Scientist: The target is a UrcA family protein from Acetobacteraceae: MRLPAILLPALLAVAPAAHAQVDASADATVTGGSVPCSELNNRAMEATLVIRQHASVLSPGIDQDSRVQGIVTLGWLDQWAGRLRGMLDVAESIACFDDGDIETYRRALAMATRVANTAREELLRPSRAAAQQQPPRRRY

The starting antibody Fv, numbered sequentially along each chain, is: VH: QVQLQQSGAELSKPGASVKMSCKASGYNFQSYPMHWIKQRPGQGLEWIGYIFVTAGKTEYNQNFKDKATLTADKSSSTAYMELSSLTSEDSAVYYCARLLVFSDYWGQGTTLTVSS VL: DIQLTQSPSSLAVSAGDNVTMSCKSSQSLFDDFYKGYSLAWYQQKPGQSPKLLIYWASKRASGVPDRFTGSGSGTDFTLTISRVQVEDLAIYYCHQGEVPLTFGGGTKLEIK

Colleague: None of these binders has been made or tested, so every structure and binding effect is a prediction.

Scientist: In which direction does light Y34W push binding?

Colleague: Nowhere much, as predicted, so the tyrosine stays. In CDR-L1 it lies against target L49, R52 and T104. Tryptophan keeps L49 and T104 and trades R52 for T48, suggesting that either aromatic ring can cover this patch.

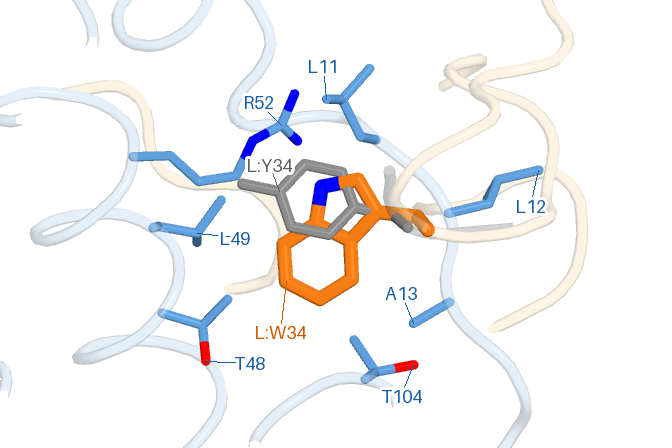
Light Y34W near target T48, L49, R52 and T104, with the old side chain overlaid in gray, the new one orange and target residues blue. Here and below, any dashes link polar atoms that lie close in one sampled model; a bond that most other predictions lack is treated as absent in the text.

Scientist: Is heavy R98N + light F33K enhancing, neutral or detrimental?

Colleague: Strongly detrimental in the prediction, and we drop both swaps. Heavy R98, in CDR-H3, only grazed target E46, while light F33, in CDR-L1, nestled against target R52, R107, A108 and M111. Lysine beside two arginines could be repelled, but the variant has no reliable pose, and neither swap can be blamed alone.

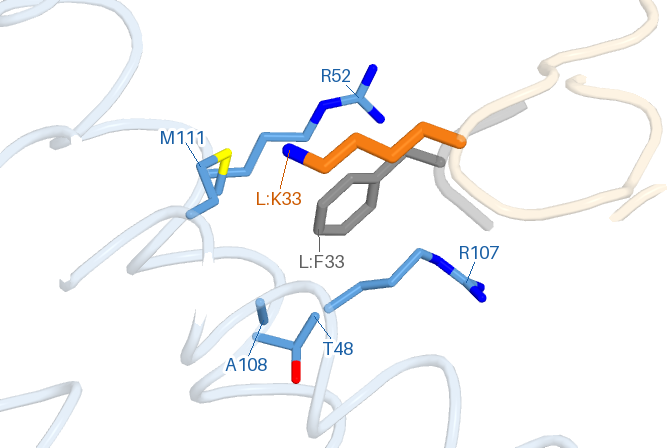
Light F33K, overlaid on the earlier pose, near target R52, R107, A108 and M111.

Scientist: Is light Y34R a gain or a loss?

Colleague: Seemingly a large predicted loss, so it is set aside. The packing on target L49 and R52 disappears, and arginine merely brushes M45 and T104. A flexible, charged chain probably cannot replace the broad face that tyrosine and tryptophan offer.

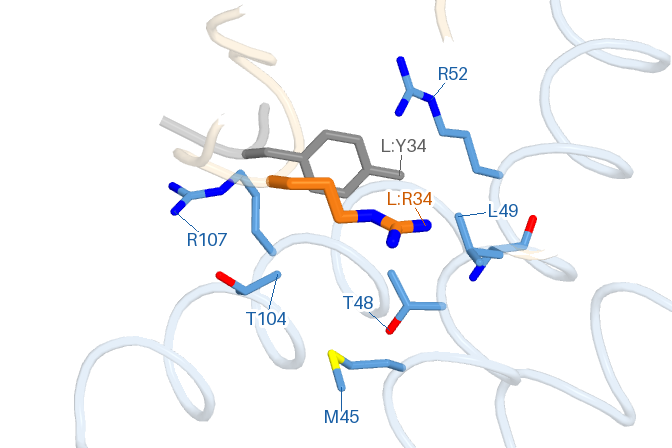
Light Y34R near target M45, L49, R52 and T104.

Scientist: Might light F33T bind more poorly?

Colleague: Yes, much poorer binding is expected, and phenylalanine stays. Threonine loses target A108 and M111 and the backbone hydrogen bond to R107, barely reaching R52, T104 and R107. It seems too small for the site, even though light Y34 gains a hydrogen bond to the target T48 backbone.

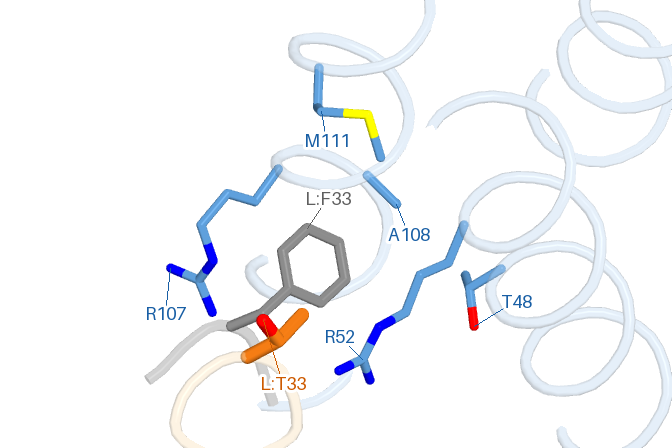
Light F33T near target R52, R107, A108 and M111.

Scientist: What would you expect from heavy S31R?

Colleague: Expect far weaker binding; we discard it. This CDR-H1 serine packs against target W80 and hydrogen-bonds to it. Arginine lies against W76 and W80, but loses that bond and brings positive charge close to target R83. Repulsion is a plausible cause.

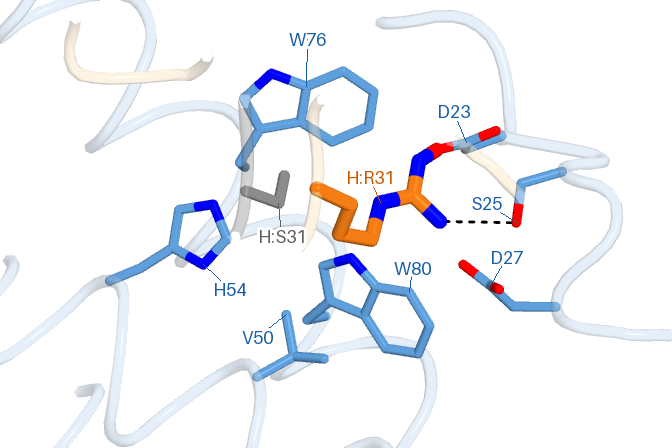
Heavy S31R near target V50, H54, W76 and W80.

Scientist: What does heavy T54A do to the strength of the complex?

Colleague: It is predicted to strengthen it, and this becomes the working design. The CDR-H2 threonine rested on target V72, T73 and W76. Alanine keeps W76 and hydrogen-bonds to T73 through its backbone. The smaller side chain may let the binder settle differently: heavy S31 and the heavy G56 backbone gain hydrogen bonds to target H54 and Q69 respectively, and heavy R98 forms a salt bridge with target E46.

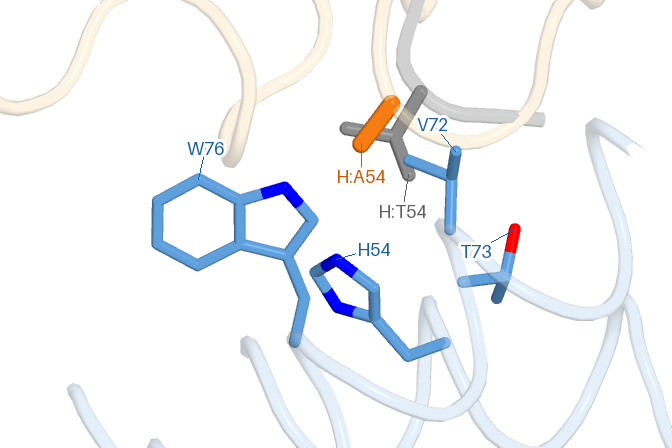
Heavy T54A near target V72, T73 and W76.

Scientist: Which way does heavy R98P move binding?

Colleague: Predicted binding stays put, as does the working design. Proline gives up the salt bridge to target E46, and the new bonds to H54 and Q69 go too, while light Y34 gains one to the target T48 backbone. The contacts don't explain why this costs so little, but the bridge appears dispensable.

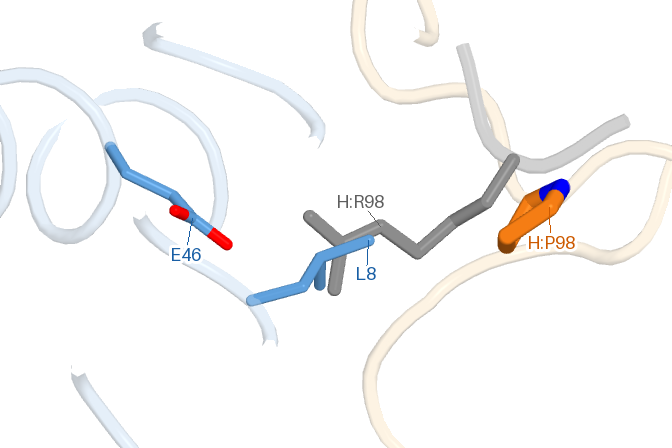
Heavy R98P near target L8 and E46.

Scientist: How would you classify heavy P33Q + heavy D104A?

Colleague: Enhancing, by prediction, and both join the working design. In CDR-H1, proline simply packed on target Q53; glutamine's amide adds a hydrogen bond to it. Heavy 104 has no steady target contact before or after. As the pose shifts, heavy Q30 reaches target W76 and light Y34 bonds to target T48, though light F33 leaves target R52. The Q53 bond is an attractive explanation, but the two swaps' effects cannot be separated.

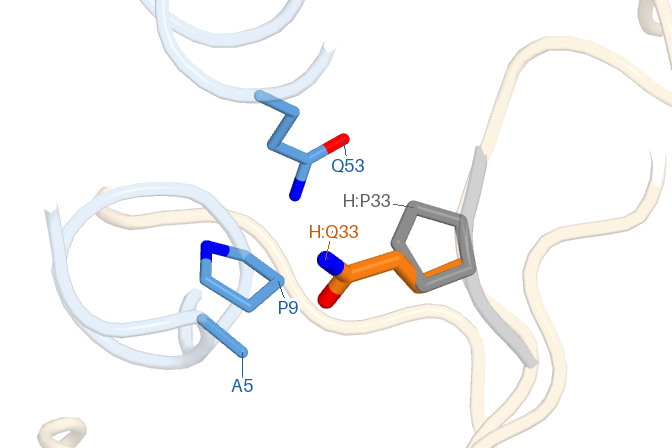
Heavy P33Q, with the old binder overlaid on the new pose, near target A5, P9 and Q53.

Scientist: Do you see heavy Y32N + light F33W as a gain or a loss?

Colleague: A modelled loss, so neither is kept. Heavy Y32, in CDR-H1, hydrogen-bonded to target E46 and packed on E46, V50 and W80; the shorter asparagine just skims V50. Light W33 holds target A108 and M111 and adds T48 and R52, but loses R107. The hydrogen bonds from heavy Q33 and light Y34 to target Q53 and T48 also break. Either swap could be responsible.

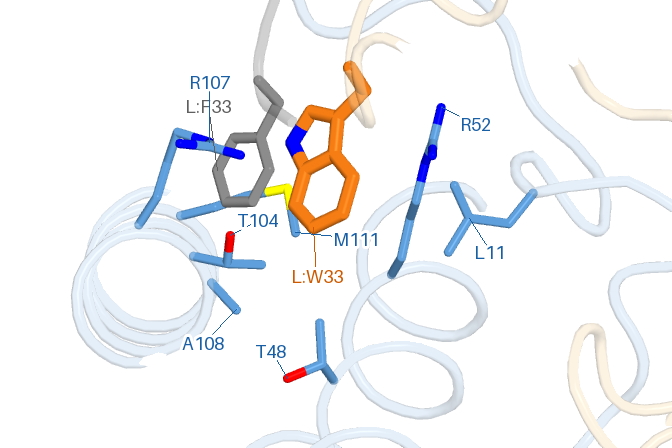
Light F33W near target T48, R52, R107, A108 and M111.

Scientist: Should heavy Y50L weaken binding?

Colleague: No, computed binding is similar, and the tyrosine remains. Neither side chain at this CDR-H2 position steadily touches the target. Nearby changes may cancel: heavy Q30 gains a hydrogen bond to target W76, for instance, while heavy A54 loses its bond to target T73.

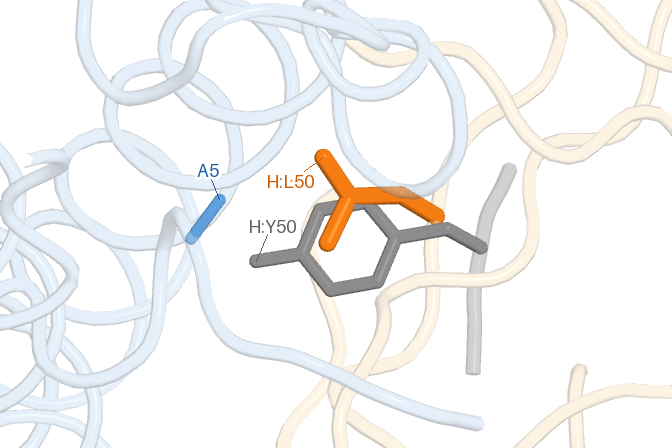
Heavy Y50L near target A5.

Scientist: What would you expect if light L101F were applied?

Colleague: Expect roughly unchanged binding, so leucine stays. This CDR-L3 residue had no steady contact, whereas phenylalanine meets target Y140, and heavy E59 gains a salt bridge to target R138. Both target residues sit in the terminal loop, whose possible flexibility could limit the value of these contacts.

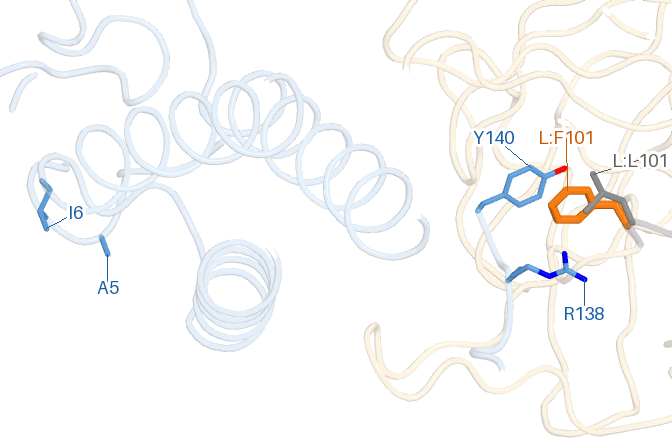
Light L101F near target R138 and Y140.

Scientist: What does heavy S31V do to the complex?

Colleague: It strengthens it in the model and enters the working design. Serine touched target W76 and hydrogen-bonded to W80; valine gives up the bond and packs on both rings. A compact hydrophobic group probably suits them without arginine's charge penalty. Heavy Q30 and S103 also gain hydrogen bonds to target W76 and E46 respectively, although heavy G56 loses its bond to target Q69.

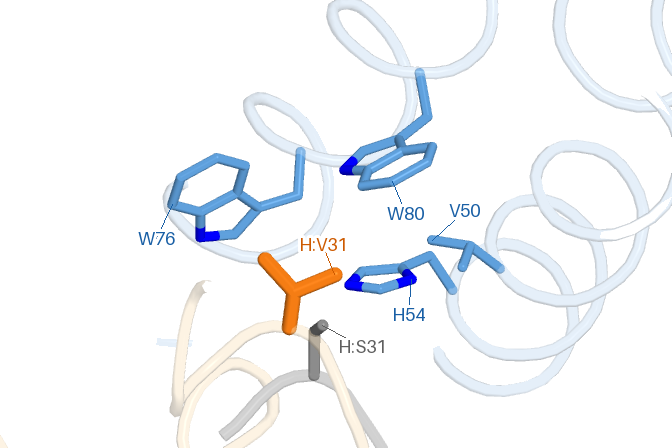
Heavy S31V near target V50, H54, W76 and W80.

Scientist: Does heavy S103T push binding up or down?

Colleague: Neither, in the prediction, and we keep serine. It hydrogen-bonds to target E46 from CDR-H3, while threonine makes no steady contact. That bond seems optional, perhaps because other residues also engage E46.

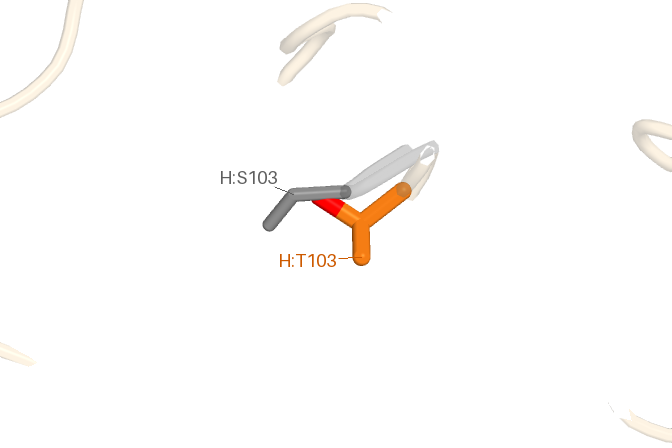
Heavy S103T, with the old binder overlaid on the new pose and no target residue close enough to draw.

Scientist: Is heavy A54L + light L101G enhancing, neutral or detrimental?

Colleague: Predicted to be detrimental, so the working design stands. Heavy L54 packs on target T73 and W76, and its backbone bond moves from T73 to Q69. Light L101 had come to rest on target Y140, which glycine no longer touches. Heavy Q30 loses target W76, and heavy R98 its salt bridge. Extra bulk at heavy 54 may displace the loop, but the glycine could matter too.

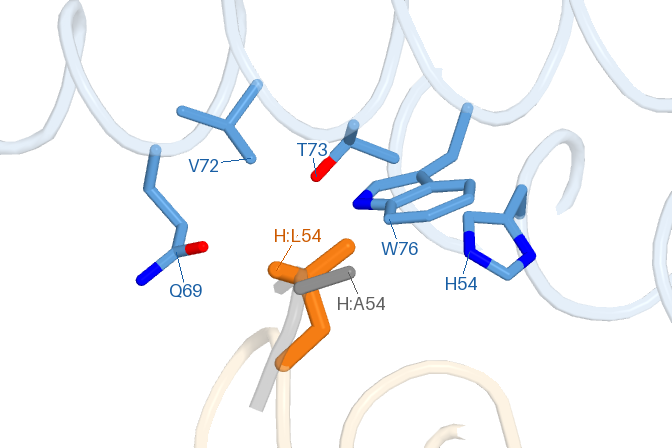
Heavy A54L near target Q69, V72, T73 and W76.

Scientist: Is heavy F102I a gain or a loss?

Colleague: Seemingly a wash for predicted binding, and phenylalanine is retained. Both side chains pack from CDR-H3 against target N42, M45, E46 and L49. Hydrophobic bulk appears sufficient here, without a ring.

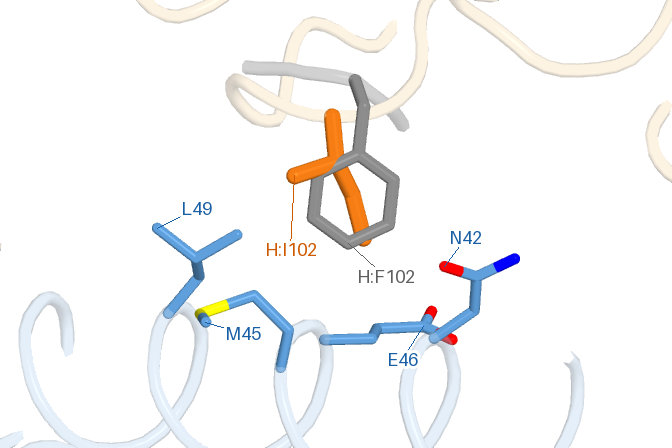
Heavy F102I near target N42, M45, E46 and L49.

Scientist: Which design comes out best?

Colleague: The one carrying heavy S31V + P33Q + T54A + D104A. It is predicted to bind far better than the start, with a confidently modelled interface: VH: QVQLQQSGAELSKPGASVKMSCKASGYNFQVYQMHWIKQRPGQGLEWIGYIFVAAGKTEYNQNFKDKATLTADKSSSTAYMELSSLTSEDSAVYYCARLLVFSAYWGQGTTLTVSS VL: DIQLTQSPSSLAVSAGDNVTMSCKSSQSLFDDFYKGYSLAWYQQKPGQSPKLLIYWASKRASGVPDRFTGSGSGTDFTLTISRVQVEDLAIYYCHQGEVPLTFGGGTKLEIK

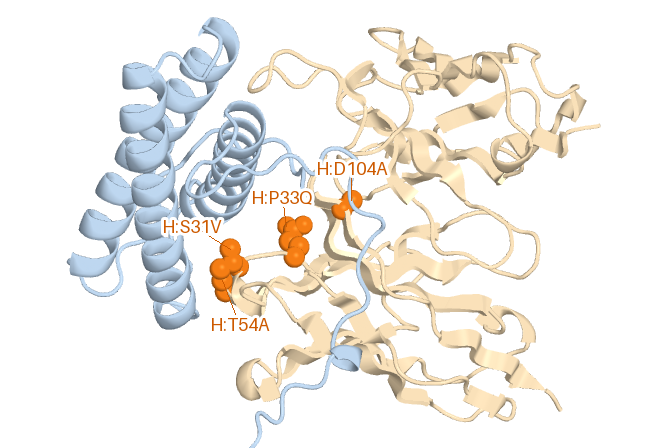
The final complex, with the target pale blue, the binder pale orange and the changed side chains as orange spheres.

Scientist: So what does this target want from a binder?

Colleague: The predictions favor close packing on its helices. On the light chain, that means phenylalanine at 33 against target R107, A108 and M111, and an aromatic at 34 over target L49 and T104. On the heavy chain, they favor valine at 31 against target W76 and W80, a small residue at 54 beside target T73, and hydrophobic bulk at 102 over target M45 and L49. With less certainty, since they changed only in pairs, heavy Y32 suits target E46 and heavy Q33 suits target Q53.

They disfavor arginine at heavy 31 or light 34, and shrinking light 33 to threonine. Bonds to target E46 from heavy 98 or 103 look individually expendable, and extra contacts with the target's terminal loop bring no clear predicted gain.